# Editing a minibinder against bacterial phytase

The target was a bacterial phytase.

Target sequence: MLKKSYLSFLICFSFFVSGDPEDKIVYVVKPNAETPQVITKGDAADDPAIWINNKSTTNSLVFGTDKKSGVYTYDLNAKKIGYTELGNINNIDLRSVNLDDFGSYTFIFASNRTTSTLDLWIYEDEAMDALAKSKNFNIEKDPSFKGRTNIVVYGVCAGYDQEFGVIAFITEDEGSRVQMWSYNEDGLSLLKTFNNANAAQSEGCVYDDENRTLLISEEQDRGILRAYKINSNLDFSNPVIIDSRSGNIDDDPEGVTIYKTSTNDGYILLSSQGDNSFNVYNRTEPYNYLGSFKIGHSGKIDNVNDTDGIDVVSNRLNSKYPKGLLVVQDGTNDGKKIVKRQNFKYVSFEEVIKALEL

Starting minibinder: MTELERLLRRVMELEGDHLDPRVEERIEEIRELAGRDEAEAEAAAAELLLDVAKFRLEMFVFGREEREWERRTGIRRRR

Folding the sequences together gives this model.
């Protein structure tokens, strides 16, 4: 009966992870795959977005941004199948939407810092499936639409809202402004500009379509993760605080994403950058903290540090990802004698479920 | 039905009763290509579907084509 070995592992892991020991316990999971290094040195890789191919889940795709060059396309084996030079693309997110008789479409949004625009690509899903299966899909050089933001843009997150349809939120660099845009009969339209409270810098965001909730993290001030309920009035004056640096966040909260267990239930995941961990919260109010994990070494695949963007899906994609895929940016891609360029790591979400007993 | 046939059927569905001559020409080129290289023909059909779908989404699903015509002419069409 070796019930104590589990505890010993946790104690050893806490000693390795934290130079500032907290009450927070951080479990270790292993990566399943990693992408090639991005082409740009330094702080380059940032945000992933996972496209679920509903026609053929094994041919799903992952997009990854390079803040200094463009967007990569990867398969489920983390192999690069495409790259488009688009300029300084900070963040990327997407939604696939059924438009009844017109079919199913994927709306891909990006924050383009070179042009200060919200960029939108629109793809018909049967065509996208065919190109993904033959490993020929790549994001086009020219977006279908550009939204001129008149701010210095930073982050973006997409949504599909029961009232407002296909939407995106784009955040201001070194400021609190957030713009809500929609794709509608006039193209891209700005619906609302508001402030993420008094944040000096917004970081990650994610839209919870079914619960009509925008989640935004802030880096500088108190390092807060906030939730904004969306209503017909677009009143953003009363956010809920989920967590902060005084709670379970170390240094900067960064990427945020949602794992859906049902229509309205699931988990919020947040990058806690300072301790190289990911915090897990209940998807619904009061957003209880459920635990934390980090991504360790697995054979030749190095551990994950300093994560910016993250994305997760709950769908079974293949035998490696039976309960979904988590993709994270790796801020320090290990190279003992040379500086390795950043990349993205793939994690089977089943391993997170097991580690945190979710 | 083959993947190529499915993609071209989808193109035809989006075009409806009035097939643009340029789309029709691309369809014939794709069918000829299929006799030599079905995989390349499938990729070409997927690209054609992307082009047609983008145009139709912009022009008909959201009513832009009808509104643009009404704006330019001042004549309201009956529905």
């Amino acid at each position: 009966m070796l019930k104590k070995s589990y505890l010993s592992f946790l104690i050893c892991f806490s000693f390795f992870v934290s130079g500032d020991p907290e009450d927070k316990i951080v479990y270790v999971v292993k990566p399943n795959a990693e992408t090639p290094q991005v082409i740009t040195k330094g702080d380059a890789a940032d945000d992933p977005a996972i496209w679920i191919n509903n026609k053929s889940t094994t041919n799903s795709l992952v997009f990854g941004t390079d803040k200094k060059s463009g967007v990569y396309t990867y398969d489920l084996n983390a192999k690069k199948i495409g790259y488009t030079e688009l300029g300084n693309i900070n963040n990327i997110d997407l939604r696939s939407v059924n438009l009844d008789d017109f079919g199913s479409y994927t709306f891909i949004f990006a924050s383009n810092r070179t042009t200060s625009t919200l960029d939108l690509w629109i793809y018909e899903d049967e065509a996208m499936d065919a190109l993904a299966k033959s490993k020929n899909f790549n994001i086009e050089k020219d977006p279908s639409f550009k939204g001129r933001t008149n701010i210095v843009v930073y982050g973006v997150c997409a949504g599909y809202d029961q009232e407002f349809g296909v939407i995106a939120f784009i955040t201001e660099d070194e400021g609190s402004r957030v713009q809500m845009w929609s794709y509608n009969e006039d193209g891209l339209s700005l619906l609302k500009t508001f402030n993420n409270a008094n944040a000096a810098q917004s970081e990650g965001c994610v839209y919870d379509d079914e619960n009509r909730t925008l989640l935004i993290s802030e880096e500088q001030d108190r390092g807060i993760l906030r939730a904004y309920k969306i209503n017909s009035n677009l009143d953003f004056s009363n956010p809920v605080i989920i967590d902060s640096r005084s709670g379970n966040i170390d240094d900067d909260p960064e990427g945020v994403t949602i794992y859906k267990t049902s229509t309205n239930d699931g988990y919020i995941l947040l990058s806690s950058q300072g301790d190289n961990s990911f915090n897990v919260y209940n998807r619904t109010e009061p957003y209880n903290y459920l635990g934390s994990f980090k991504i360790g070494h697995s054979g030749k695949i190095d551990n994950v540090n300093d994560t910016d963007g993250i994305d997760v899906v709950s769908n079974r994609l293949n035998s490696k990802y039976p309960k979904g895929l988590l993709v994270v940016q790796d801020g320090t891609n290990d190279g003992k004698k040379i500086v390795k360029r950043q990349n993205f790591k793939y994690v089977s979400f089943e391993e997170v479920i097991k580690a945190l007993e979710l | 039905m083959t993947e190529l046939e499915r993609l071209l059927r989808r193109v035809m569905e989006l075009e409806g009763d009035h097939l643009d001559p340029r789309v029709e020409e691309r369809i014939e080129e794709i069918r000829e290509l299929a006799g030599r290289d079905e995989a390349e023909a499938e990729a070409a059909a997927a690209e054609l579907l992307l082009d047609v779908a983008k145009f139709r989404l912009e022009m008909f699903v959201f009513g832009r084509e009808e509104r643009e015509w009404e704006r330019r002419t001042g004549i309201r069409r009956r529905r």

All structures and outcomes here were computed, and none was measured in an experiment.

## 1. R10E, E38P and R56A

Binder R10, on helix 1, formed a salt bridge with target E124, lay against E126 and hydrogen-bonded to the F102 backbone. On helix 3, E38 had no stable partner and R56 only grazed target F102.

Predicted affinity fell sharply, and the variant could not be placed reliably on the target. Glutamate was probably repelled by the acidic patch, though proline may also have disrupted helix 3. The starting design was kept.

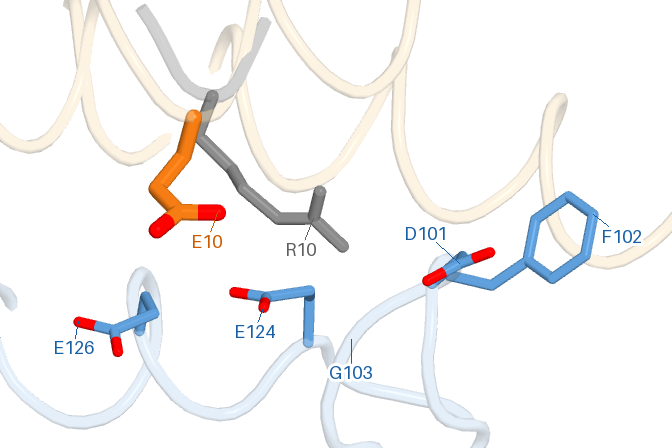
R10E beside target F102, E124 and E126, with the old side chain gray, the new one orange and target residues blue. In every panel, a dashed line is a polar contact in that particular model; some don't hold up in repeat predictions, and the text doesn't count them.

## 2. R10L and K54H

Leucine replaced the arginine paired with target E124, while histidine replaced K54, a helix 3 lysine salt-bridged to target E140.

This was a far poorer predicted binder, with no dependable binding geometry, and it was discarded. Losing positive charge opposite an acidic surface is a plausible cause, but the edits cannot be separated.

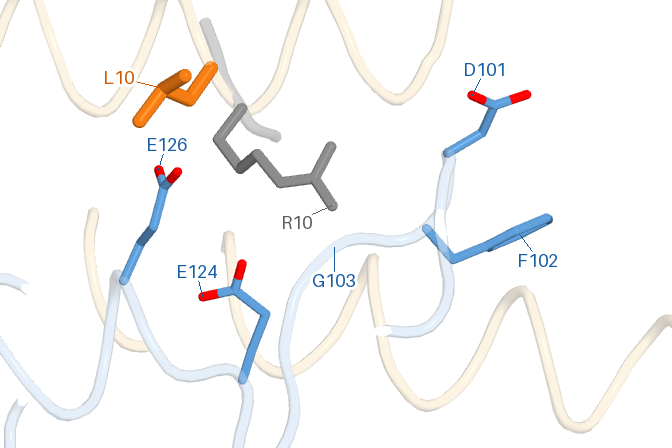
R10L near target F102, E124 and E126, with the variant overlaid on the earlier pose.

## 3. R10L, L14A and L49A

R10L now came with two truncations. Binder L14, on helix 1, had brushed target F102 and Y105, while L49, on helix 3, had rested against target E124, E126 and A127.

By the model, the variant was much less likely to bind than the starting design. Its placement was uncertain. Smaller side chains may have compounded the missing salt bridge by leaving gaps.

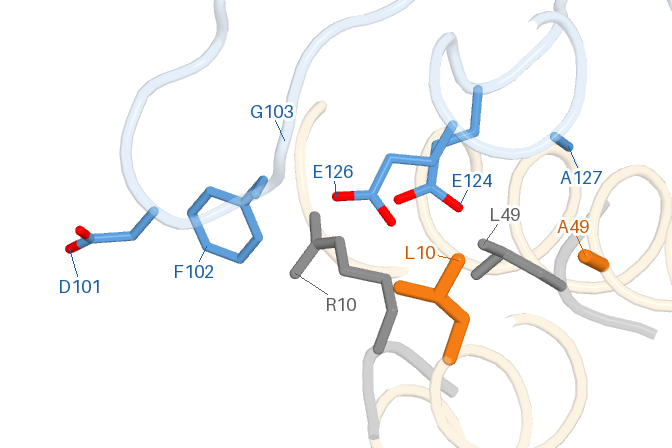
R10L and L49A with target F102, E124, E126 and A127.

## 4. E3D

This edit shortened E3 on helix 1, which formed a salt bridge with target K133 but also sat near the negatively charged D129.

Predicted affinity was essentially unchanged, so the edit was not kept. Aspartate preserved the bridge and avoided D129, suggesting that the original repulsion had cost little.

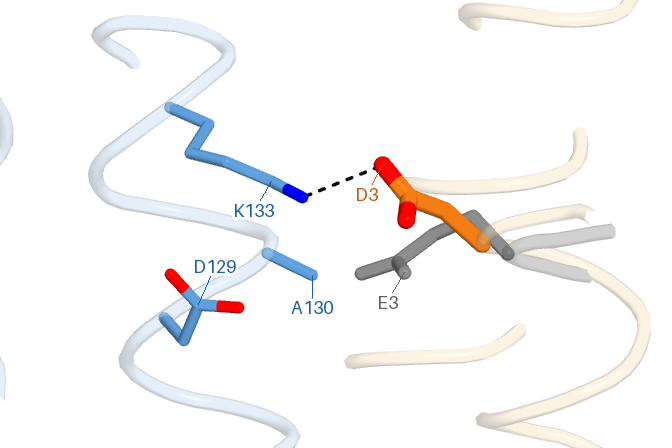
E3D with target D129, A130 and K133.

## 5. R10W and L49V

Tryptophan and valine replaced two binder residues that both touched target E124 and E126.

The variant was a poorer predicted binder and was dropped. In a shifted pose, binder W10 lay against both glutamates and hydrogen-bonded to E124, while V49 reached only target A127. New hydrogen bonds to target Y105 and D101 did not make up the difference. A neutral indole may substitute poorly for a salt bridge, and valine covers less surface than leucine.

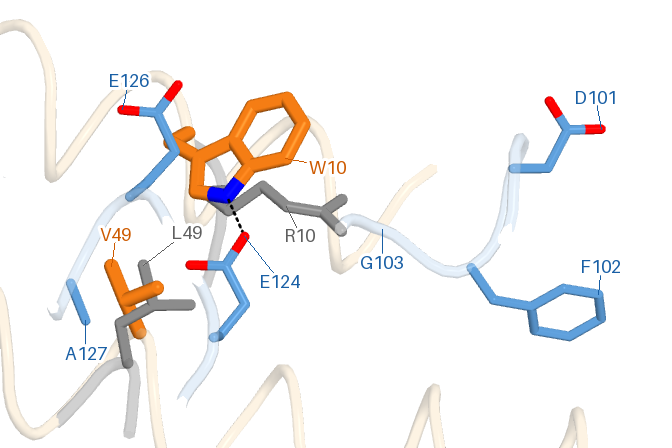
R10W and L49V with target F102, E124, E126 and A127.

## 6. R64K

Lysine replaced R64, a helix 3 residue with no persistent target contact.

Predicted affinity held about level, leaving the starting design as the best design so far. Binder K64 gained a salt bridge with target E185. Such pairs often add little when exposed, because water competes for both charges.

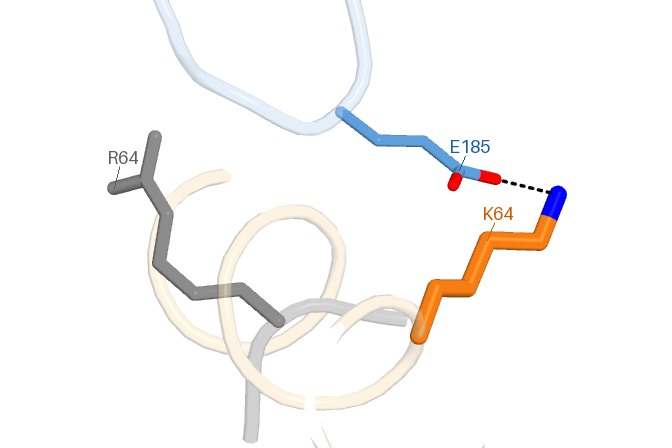
R64K and target E185, with the old binder overlaid on the new pose.

## 7. R10N, E58W and F62E

Asparagine replaced the arginine facing target E124. On helix 3, E58 had lacked a regular partner and F62 had only skimmed target E185.

Predicted affinity dropped steeply, no reliable pose emerged, and the edits were abandoned. Asparagine lacks arginine's reach and charge, and binder E62 may have repelled target E185.

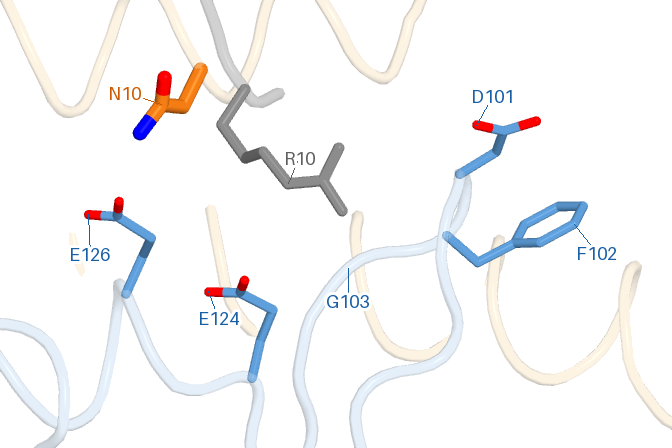
R10N with target F102, E124 and E126.

## 8. A46I

This edit enlarged A46 on helix 3, whose methyl group touched A127 and L131 on a target helix.

Predicted affinity rose, making this the best design so far. Binder I46 lay against target A130 and L131, and the pose shifted. The backbone of binder A53 gained a hydrogen bond to target Y105, and binder R56 gained one to the target D101 backbone, while R10 lost its bond to target F102. Isoleucine probably filled the nonpolar patch more fully.

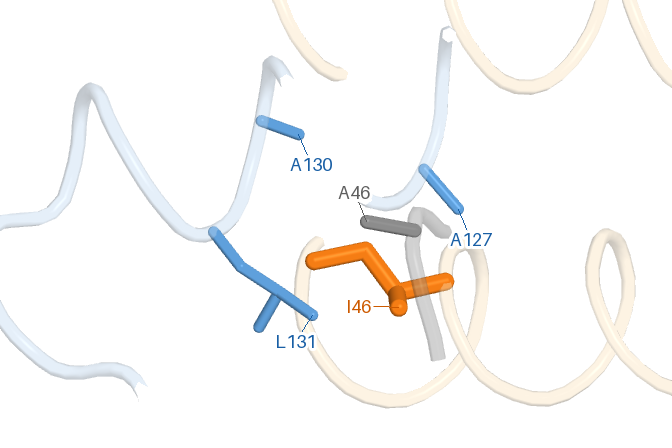
A46I with target A127, A130 and L131.

## 9. L50A, L57I and E65D

All three edits lay on helix 3. Binder L50 had touched target Y123 and A127, L57 had nestled among target Y105, F107, I122 and Y183, and E65 had no consistent contact.

The model judged this variant far less likely to bind and gave it no trustworthy placement, so it was set aside. Alanine may have left a cavity, and isoleucine, which branches closer to the backbone, may have fitted the largely aromatic pocket poorly.

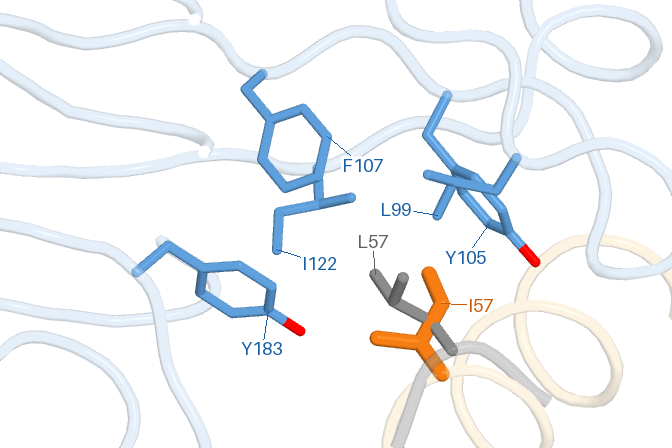
L57I among target Y105, F107, I122 and Y183, with the variant overlaid on the earlier pose.

## 10. E47K and F62H

On helix 3, E47 had no lasting target contact, while F62 leaned on target E185.

The result was a better predicted binder, and both edits were carried forward with A46I. Binder H62 added a hydrogen bond to target E185, which binder E65 now touched too. Histidine plausibly suits a carboxylate better than phenylalanine does. K47 found no stable partner, but its charge may have helped near this acidic target, so neither edit can take sole credit.

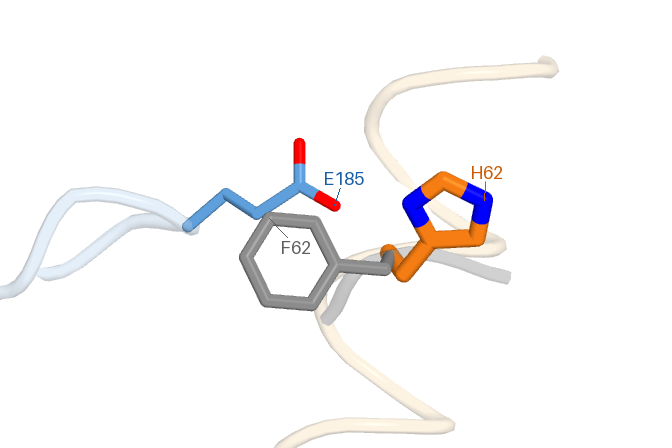
F62H with target E185.

## 11. E3M and E68D

Binder E3 touched target A130 and paired with K133, still close to D129. Binder E68, on helix 3, made no sustained contact.

Predicted affinity stayed about the same, and neither edit was adopted. M3 retained only the A130 contact. Losing an attraction and a repulsion together may have balanced out, or both may have mattered little.

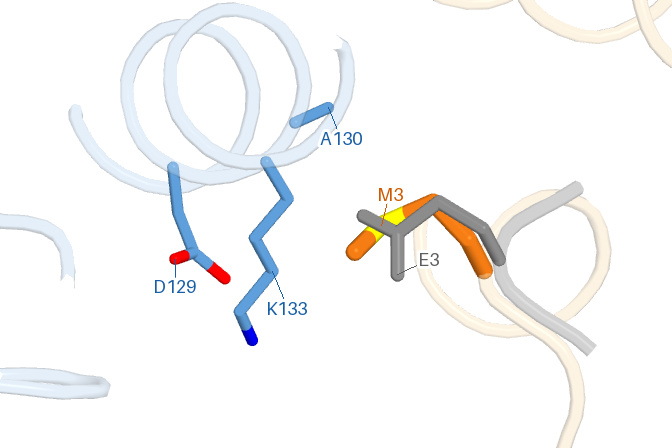
E3M with target D129, A130 and K133.

## 12. I46N, L49K and F60N

Polar side chains replaced three nonpolar ones on helix 3. I46 had covered target A130 and L131, L49 had met target E124, E126 and A127, and F60 had rested on target L99 and F102.

Predicted affinity fell far below that of the best design so far, and no convincing complex formed. Lost hydrophobic packing probably outweighed any attraction between lysine and the glutamates.

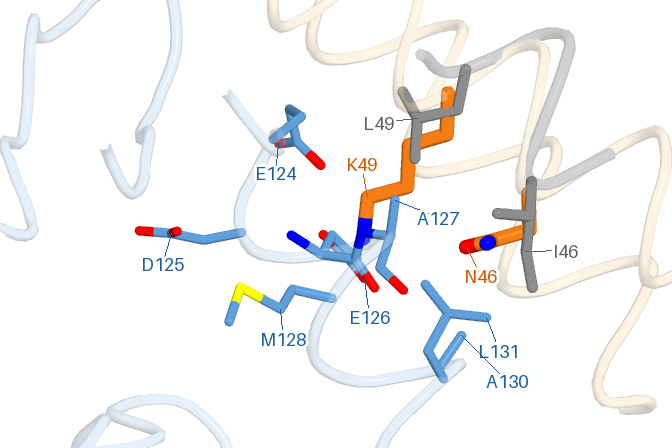
I46N and L49K near target E124, E126, A127, A130 and L131, with the variant overlaid on the earlier pose.

## 13. I46A

This edit restored alanine where binder I46 touched target A130 and L131, leaving binder K47 and H62 in place.

The variant was a much poorer predicted binder, so isoleucine stayed. A46 returned to target A127 and L131 as the pose moved. The hydrogen bonds to target Y105 and D101 disappeared, the one to F102 returned, and binder D51 approached the like-charged target E140. Together with variant 8, this suggests that nonpolar bulk here helps seat the binder.

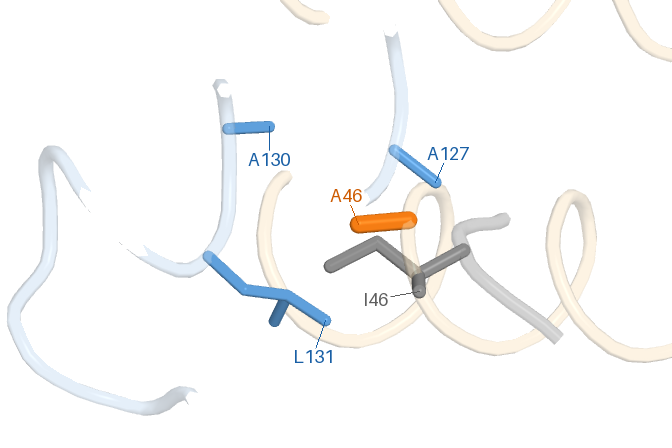
I46A with target A127, A130 and L131.

## 14. L50Y, E58R and E65N

On helix 3, L50 touched target Y123 and A127, E58 had no steady partner, and E65 lay against target E185, acid beside acid.

Predicted affinity rose, and all three edits were kept. Binder Y50 spread across target W121, I122, Y123 and E140, hydrogen-bonding to the D142 and S144 backbones and the S144 side chain. R58 reached target F145 and D186 and bonded to the E185 backbone, while N65 hydrogen-bonded to E185.

Elsewhere, binder R10 regained its bond to target F102, while the salt bridge to target K133 and the hydrogen bond to Y105 were lost. Tyrosine's ring and hydroxyl, and the removal of acids near an acidic loop, could each have helped, but no variant isolated them.

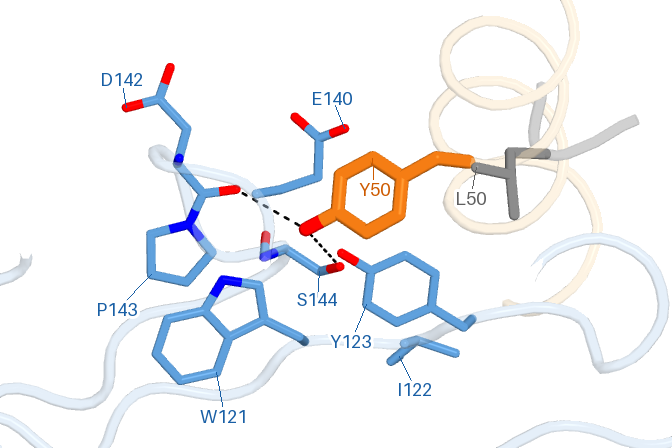
L50Y with target W121, I122, Y123, E140, D142 and S144.

## The resulting design

Variant 14 was the best overall and a far better predicted binder than the start. It carried A46I, E47K, L50Y, E58R, F62H and E65N.

Final sequence: MTELERLLRRVMELEGDHLDPRVEERIEEIRELAGRDEAEAEAAAIKLLYDVAKFRLRMFVHGRNEREWERRTGIRRRR

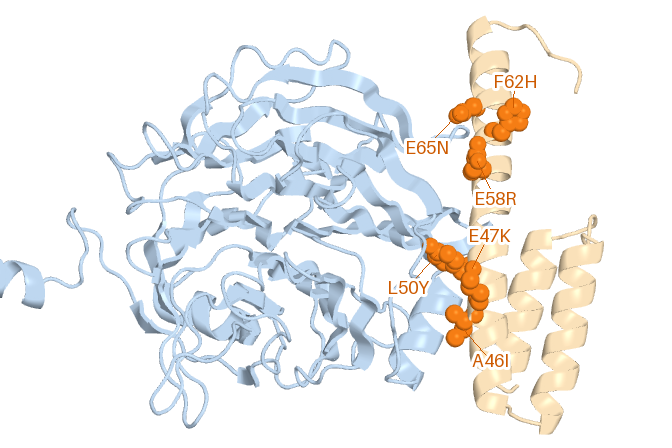
The final complex, with the target pale blue, the binder pale orange and side chains that differ from the start as orange spheres.

## What this target wants from a binder

The predictions favor a helix 3 face with substantial nonpolar side chains. The clearest case is isoleucine at binder position 46, against target A130 and L131. Binder L49, L57 and F60 extend that face, and tyrosine at 50 combines packing with hydrogen bonds, though these positions were only edited in combination.

Around this core, the predictions favor positive or neutral hydrogen-bond donors: arginine at 10 facing target E124, and arginine at 58, histidine at 62 and asparagine at 65 around target E185. Binder positions 3, 64 and 68 tolerated the edits tried.

By the model, a design should avoid shrinking the nonpolar face or swapping it for small polar or charged residues, placing acids opposite the target's acidic patches, and giving up R10. Every variant lacking that arginine was a poorer predicted binder, although each also carried other edits.